The surface this nanobody covers is a patchwork of helices and loops on an XRE family transcriptional regulator from Anaeromyxobacter. It brings together two stretches that lie far apart in sequence, an earlier one rich in acidic residues and histidines, and a later one with several aromatic and aliphatic side chains.

The target sequence, which may be a single domain of the protein: MKVNDRLRAQRTKLGLTDAEVASGAQLSRDEFRDLEQHEDEAVHVLHLRNLRLLCEVLGVDALDLLGIPCASCAGSDVGRSRGGRHDVVRERRVALGLSQADLADRIGFEAGVVDDIERDPDYLERWSAGLVLSLAEVLAVPPQVLLDVRCPKCGR

The starting nanobody: DVQLVESGGGSVQAGGSLRLSCAASGKLSGYFMMGWFRQAPGKEREGVAAGYSFYGFTYYADSVKGRFTVSLDNAENTVYLQMNSLKPEDTALYYCAAERLDPTSSLYYWNPDYWGQGTQVTVSS

Predicted starting complex, target first:
Amino acid sequence: MKVNDRLRAQRTKLGLTDAEVASGAQLSRDEFRDLEQHEDEAVHVLHLRNLRLLCEVLGVDALDLLGIPCASCAGSDVGRSRGGRHDVVRERRVALGLSQADLADRIGFEAGVVDDIERDPDYLERWSAGLVLSLAEVLAVPPQVLLDVRCPKCGR
Amino acid sequence: DVQLVESGGGSVQAGGSLRLSCAASGKLSGYFMMGWFRQAPGKEREGVAAGYSFYGFTYYADSVKGRFTVSLDNAENTVYLQMNSLKPEDTALYYCAAERLDPTSSLYYWNPDYWGQGTQVTVSS
């Protein structure tokens, strides 16, 4: 089932209007309507912060909505850092032998973008989930770490 | 540094079809939008359709929805506009446009950095 169909089904199940869901997710009604009409906008257009609020309003798990298996339930270490996801990015970049400019080039952005990621644990909240997934792939870390979401089954 | 080259314009009778293409030369990589504006004589330039290198979003002006389809080939950095069921009102100079994006850019507001020279589309009744 596509992400947009899952959103519509869950809203309908809860008996919520598009306006009520939009308000809870801090979206305009038109923005939320677009999320229901276009397959992957929740993944690729919507900022992670709004996706998080949308999941809360609809009572859905973000990893499940995005089709991402929990790394811990699959038998891998999640690899969280005490300081949070911005430290994970820095630590993995250094472990890979990459400068900030090298990583920026690999992910297709200006060099200052990596500095912003590594200095501010909330910078990625203004990224789409799809872009965060791409970053996680380049760094070879579980997406749940950079999305900053916990698995509902194991808590990791 | 980036140059946009349009092709595919021409003359067609109402109800006909045309396909525009626009190739970007130079370094347009990473996260970007490409698309089309048009300007009819005596009118303001208007956005027609756009897509971006990271998929999931396309824009269409209301006047072309259902008739025009935009597509972006990331490997070739080429955007296409398939125009079906053309009307005389679609007669205009069509411009290719592109915008470099950062990861926090709003996709609901389009502010192109690069423009092509334009290709003429003429639809006769």
């Amino acid at each position: 089932m596509k992400v947009n169909d899952r959103l519509r089904a869950q809203r309908t199940k809860l008996g919520l209007t598009d306006a009520e869901v939009a308000s809870g997710a801090q979206l305009s009604r038109d923005e939320f309507r677009d999320l229901e009409q276009h397959e992957d906008e929740a993944v690729h257009v919507l900022h992670l912060r709004n996706l998080r609020l949308l999941c809360e309003v609809l009572g859905v798990d973000a990893l499940d909505l995005l089709g991402i298996p929990c790394a811990s339930c699959a038998g891998s270490d999640v690899g969280r850092s005490r300081g949070g996801r911005h430290d994970v990015v820095r630590e993995r970049r250094v472990a890979l032998g990459l400068s900030q400019a090298d990583l920026a080039d690999r992910i297709g952005f200006e060099a200052g973008v990596v500095d912003d990621i590594e200095r501010d644990p909330d910078y990625l909240e203004r990224w789409s989930a799809g872009l965060v997934l791409s970053l996680a792939e380049v760094l070879a870390v579980p997406p749940q770490v950079l999305l900053d979401v916990r698995c509902p089954k194991c808590g990791r | 540094d980036v140059q946009l080259v349009e092709s595919g314009g021409g003359s067609v009778q109402a109800g006909g079809s045309l396909r525009l293409s626009c190739a970007a030369s130079g370094k347009l990589s990473g996260y970007f939008m490409m698309g089309w504006f048009r300007q009819a004589p005596g009118k303001e330039r208007e956005g027609v359709a756009a897509g971006y290198s990271f998929y999931g979003f396309t824009y269409y002006a209301d006047s072309v929805k259902g008739r025009f389809t935009v597509s972006l080939d990331n490997a070739e950095n080429t955007v296409y506009l398939q125009m079906n069921s053309l009307k005389p009102e679609d007669t205009a100079l069509y411009y290719c446009a592109a915008e470099r994006l950062d990861p926090t850019s709003s996709l609901y507001y389009w502010n192109p950095d690069y423009w092509g020279q334009g290709t003429q589309v003429t639809v006769s009744s």

Positions are counted sequentially along each chain, with no antibody numbering scheme. All structures and effects described here come from a structure prediction model rather than from experiment, and real binding may differ. Each design is made from the baseline, the best design so far, and compared with it.

We begin with Y to R at position 55, in CDR2, and predicted affinity is essentially unchanged. Arginine lies against the target's H44 as tyrosine did, so its long side chain seems an adequate stand-in for the ring. The starting design remains the baseline.

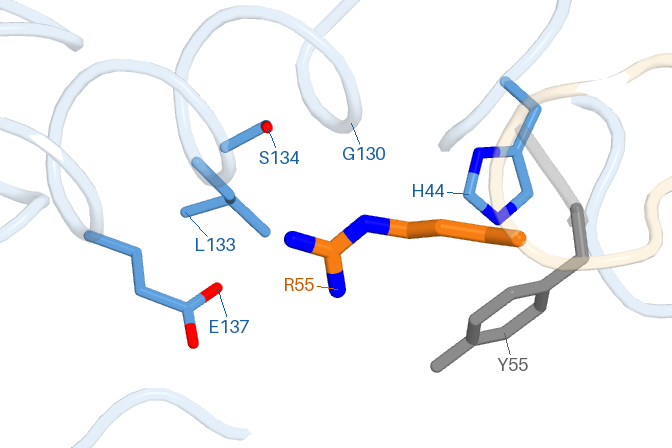
Y to R at position 55 near the target's H44, G130 and S134, with the old binder laid onto the new pose, the old side chain gray, the new one orange and target residues blue. Dashes in these pictures mark polar contacts in a single prediction; the description keeps to bonds found in a majority of the models.

With Y to E at position 108, in CDR3, predicted affinity falls. The tyrosine rests on the target's E31 and V45, whereas the glutamate variant cannot be placed reliably on the target. A likely reason is that glutamate removes the ring from the valine and brings negative charge to an already acidic area. We keep the tyrosine.

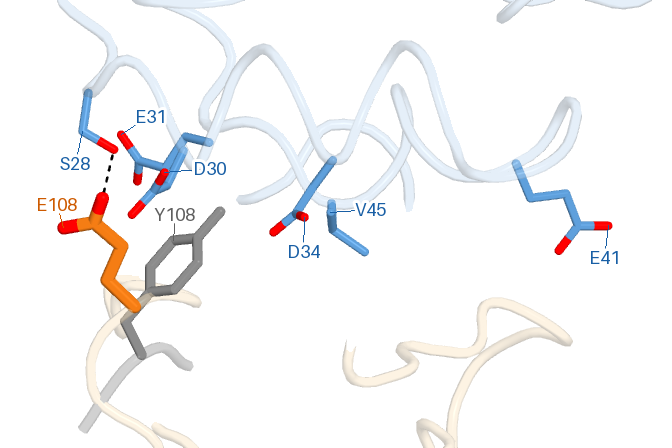
Y to E at position 108, with the target's E31, D34, E41 and V45.

The next design combines G to Q at position 56 in CDR2 with P to F at position 103 and Y to R at position 108 in CDR3, and it ranks lower. In the baseline, G56 has no consistent partner, while P103 nestles against the target's F109, V113 and W127. The variant has no trustworthy binding mode. Disturbing both the proline and the tyrosine is a plausible cause, but the effects cannot be separated, and all three edits are dropped.

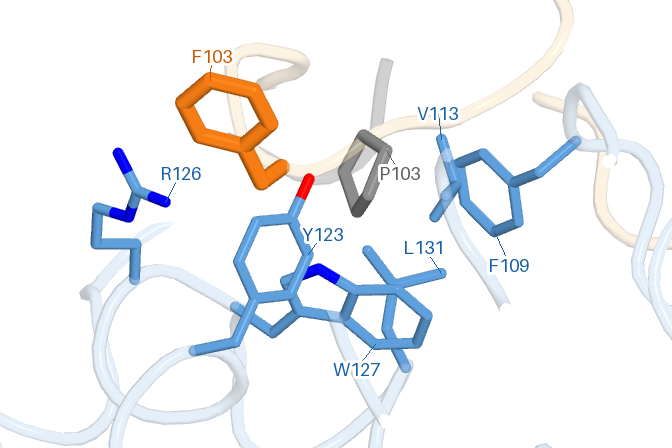
P to F at position 103, with the target's F109, V113 and W127.

Combining G to R at position 56, P to W at position 103 and T to W at position 104 is predicted to be damaging. The binder's T104 normally lies against the target's Y123 and R126, next to the proline's site. Adjacent tryptophans may be too bulky here, although the variant's placement is too uncertain to show this and the arginine could contribute. The baseline stands.

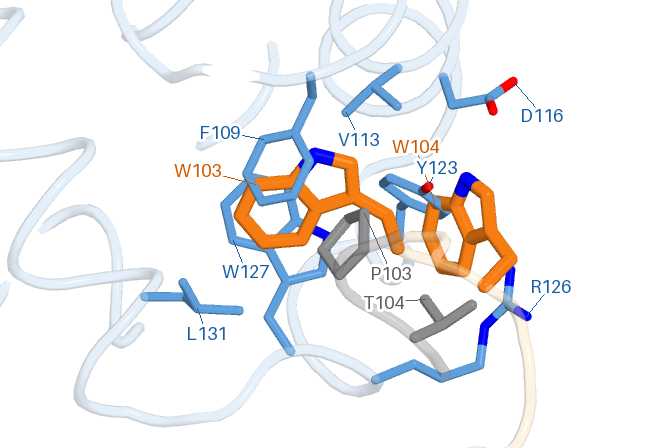
P to W at position 103 and T to W at position 104, laid onto the earlier pose, with the target's F109, V113, Y123, R126 and W127.

L to I at position 107, in CDR3, is predicted to be tolerated, with no real gain. Both isomers touch the target's V45, which suggests that this hydrophobic contact is indifferent to where the side chain branches. Leucine stays.

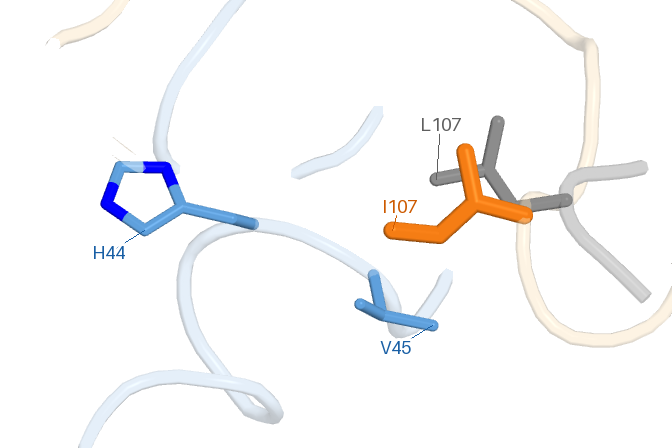
L to I at position 107, with the target's H44 and V45.

For Y to F at position 108, predicted affinity rises. The ring keeps the target's E31 and V45 and now also reaches L35 and L46, while the binder's F57 picks up the target's H44. Without a hydroxyl that needs water or a hydrogen-bond partner, the ring can presumably settle further among the leucines. This design becomes the baseline.

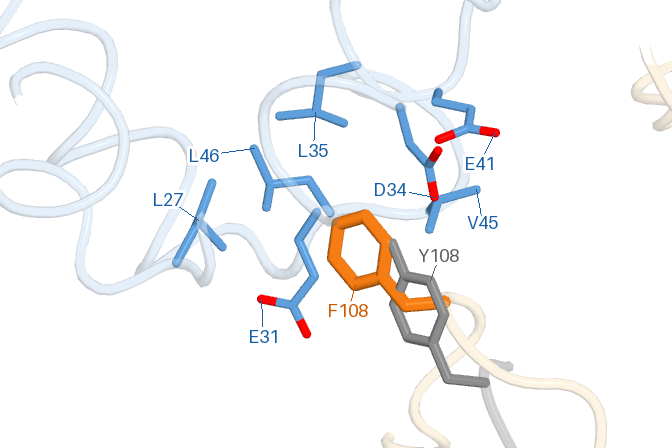
Y to F at position 108, with the target's E31, L35, V45 and L46.

F to V at position 108 gives what is expected to be a much weaker binder. The phenylalanine spans the target's E31, L35, V45 and L46, and with valine no dependable complex emerges. Hydrophobicity alone appears insufficient, since the site seems to need the reach and flat face of a ring. Phenylalanine is retained.

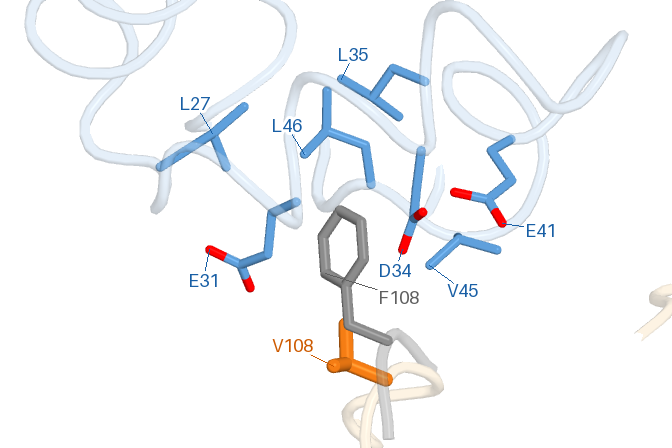
F to V at position 108, with the target's E31, L35, V45 and L46.

Y to L at position 55 ranks about level with the baseline. In the current model, the tyrosine touches the target's H44, G130 and L131 and hydrogen-bonds to the backbone of the latter two. Leucine keeps only the contact with L131. That so much can go at no clear cost suggests that the tyrosine's interactions add little overall, but the edit offers no gain and is not kept.

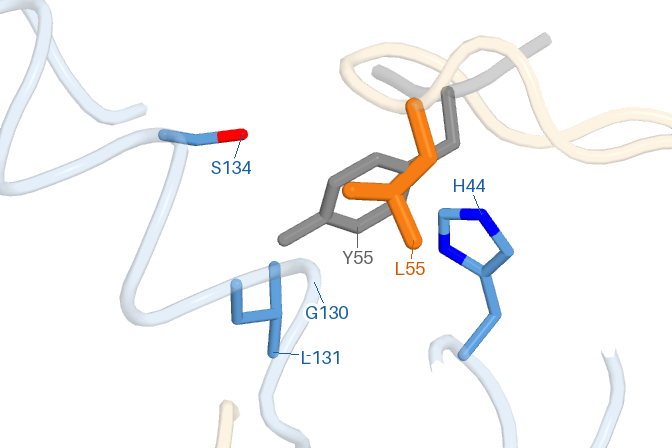
Y to L at position 55, with the target's H44, G130 and L131.

Next come F to V at position 54 and F to Y at position 57 in CDR2, together with S to N at position 106 in CDR3, and predicted affinity increases. Where F54 lay on the target's G108, valine meets the hydrophobic F109 and L131. The binder's Y57 holds on to the target's H44 and V45 but leaves D40, and N106 only grazes the target's E31 and H47, much as serine grazed H47. The binder's Y55 also gains a hydrogen bond to H44. A better-seated CDR2 is a reasonable interpretation, though no single edit can take the credit. All three enter the baseline.

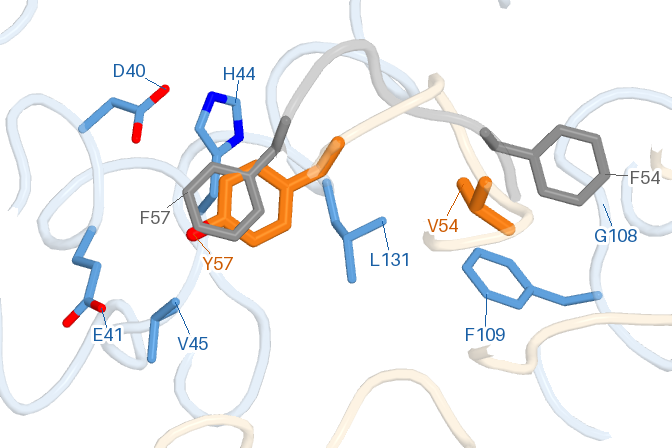
F to Y at position 57 and F to V at position 54, with the target's H44, V45, G108, F109 and L131.

A design with Y to H at position 59 in CDR2, N to S at position 106 and F to P at position 108 ranks far lower. Histidine loses the tyrosine's contact with the target's H38, and proline keeps no steady hold on the phenylalanine's site. The binder's Y55 loses its hydrogen bond to H44, and its Y109 lets go of the target's E31. A backbone hydrogen bond from S106 to the target's H47 and a restored contact between Y57 and D40 do not compensate. Given the valine result, the missing ring at 108 is a strong suspect, though it is not isolated here. None of these edits is kept.

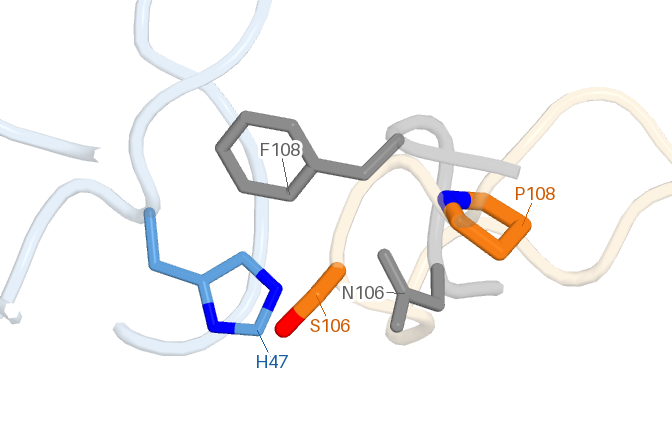
F to P at position 108 and N to S at position 106, with the target's H47 and the old binder laid onto the new pose.

R to K at position 100, in CDR3, leaves predicted affinity about where it was. Neither basic side chain engages the target consistently. A backbone-to-backbone hydrogen bond appears between the binder's Y31, in CDR1, and the target's G108, but it brings no clear benefit, and arginine stays.

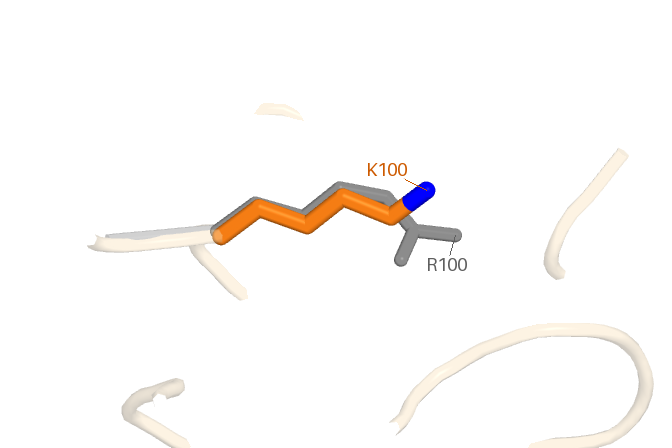
R to K at position 100, with no target residue close enough to be drawn.

With Y to F at position 59, predicted affinity decreases. The contact with the target's H38 disappears, as does the hydrogen bond from the binder's Y55 to H44, the same losses seen in the design carrying histidine here. The tyrosine's hydroxyl may help position this side of CDR2, although the model shows no hydrogen bond from it to the target. We keep Y59.

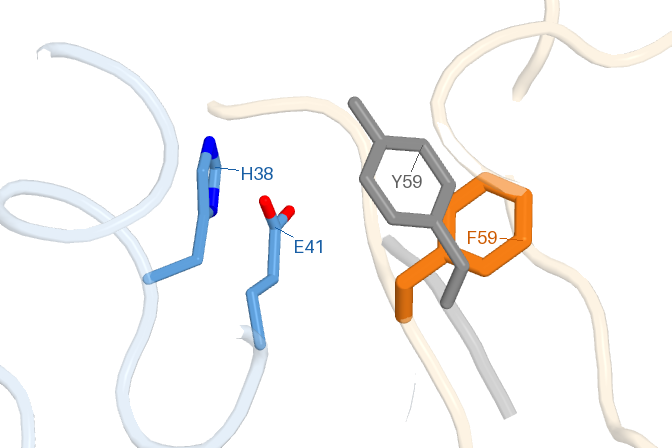
Y to F at position 59, with the target's H38 and E41.

Y to H at position 109, in CDR3, is expected to make a weaker binder. The tyrosine both leans on the target's E31 and hydrogen-bonds to it, while histidine only brushes it. The shorter side chain probably cannot bring a donor close enough to the carboxylate, and the baseline is unchanged.

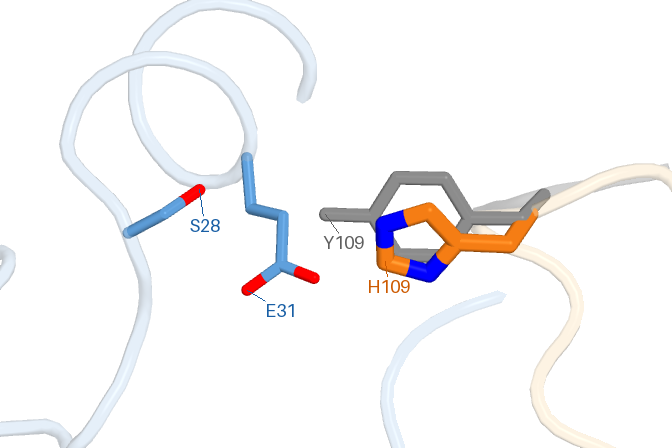
Y to H at position 109, with the target's S28 and E31.

When Y to T at position 59, P to I at position 103 and N to Y at position 106 are made together, predicted affinity falls sharply. The model finds no convincing arrangement for this variant. It gives up the tyrosine on the target's H38 and the proline on F109, V113 and W127, and adds bulk near E31 and H47. Any of these could matter, and all are discarded.

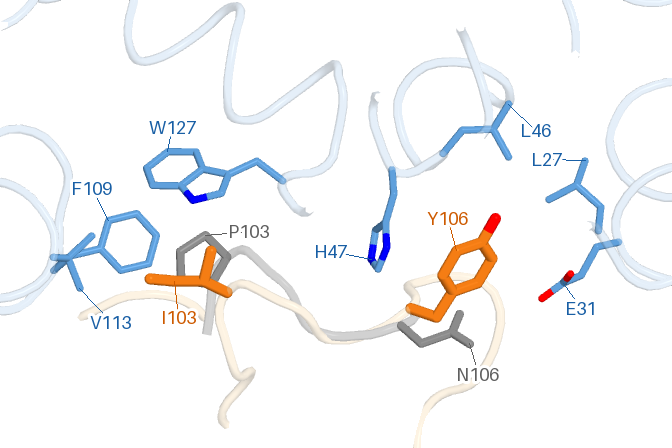
P to I at position 103 and N to Y at position 106, with the target's E31, H47, F109, V113 and W127.

Y to D at position 55 is predicted to be advantageous. Aspartate preserves the hydrogen bond to the target's H44 and the contact with L131, while giving up the ring's packing against H44 and G130. A compact carboxylate may be a better partner for the histidine. Since arginine and leucine were both tolerated in earlier baselines, this looks like a bonus at a permissive position, with no strict requirement on charge. The edit is kept.

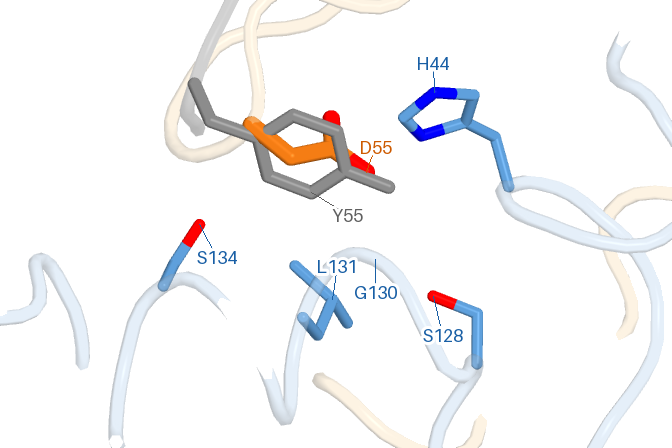
Y to D at position 55, with the target's H44, G130 and L131.

That design is the best overall, with a confidently modelled interface and a predicted affinity far above that of the start. It carries V54, D55, Y57, N106 and F108.

Its sequence: DVQLVESGGGSVQAGGSLRLSCAASGKLSGYFMMGWFRQAPGKEREGVAAGYSVDGYTYYADSVKGRFTVSLDNAENTVYLQMNSLKPEDTALYYCAAERLDPTSNLFYWNPDYWGQGTQVTVSS

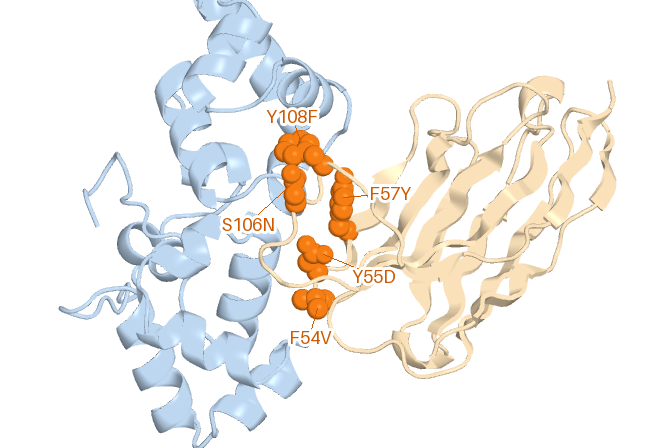
The whole final complex, with the target pale blue, the binder pale orange and the side chains that differ from the start as orange spheres.

For this target, the predictions favor a phenylalanine at binder position 108, set against the target's E31, L35, V45 and L46. Tyrosine does less well there, and every design with a nonaromatic residue ranks lower. They also favor tyrosine at binder position 109, to hydrogen-bond with E31, and either leucine or isoleucine at 107, against V45. The binder's P103 on the target's F109, V113 and W127 is best left alone, as is T104 on Y123 and R126, although both were only replaced alongside other edits.

In CDR2, the predictions favor aspartate at 55 as a partner for the target's H44, and tyrosine at 59 beside H38. Valine at 54 against the target's F109 and L131, and tyrosine at 57 against H44 and V45, are supported only as a set with N106. The changes to avoid are losing the ring at binder position 108, shortening the tyrosine at 109, removing the hydroxyl at 59 and, more tentatively, crowding 103 and 104 with large side chains.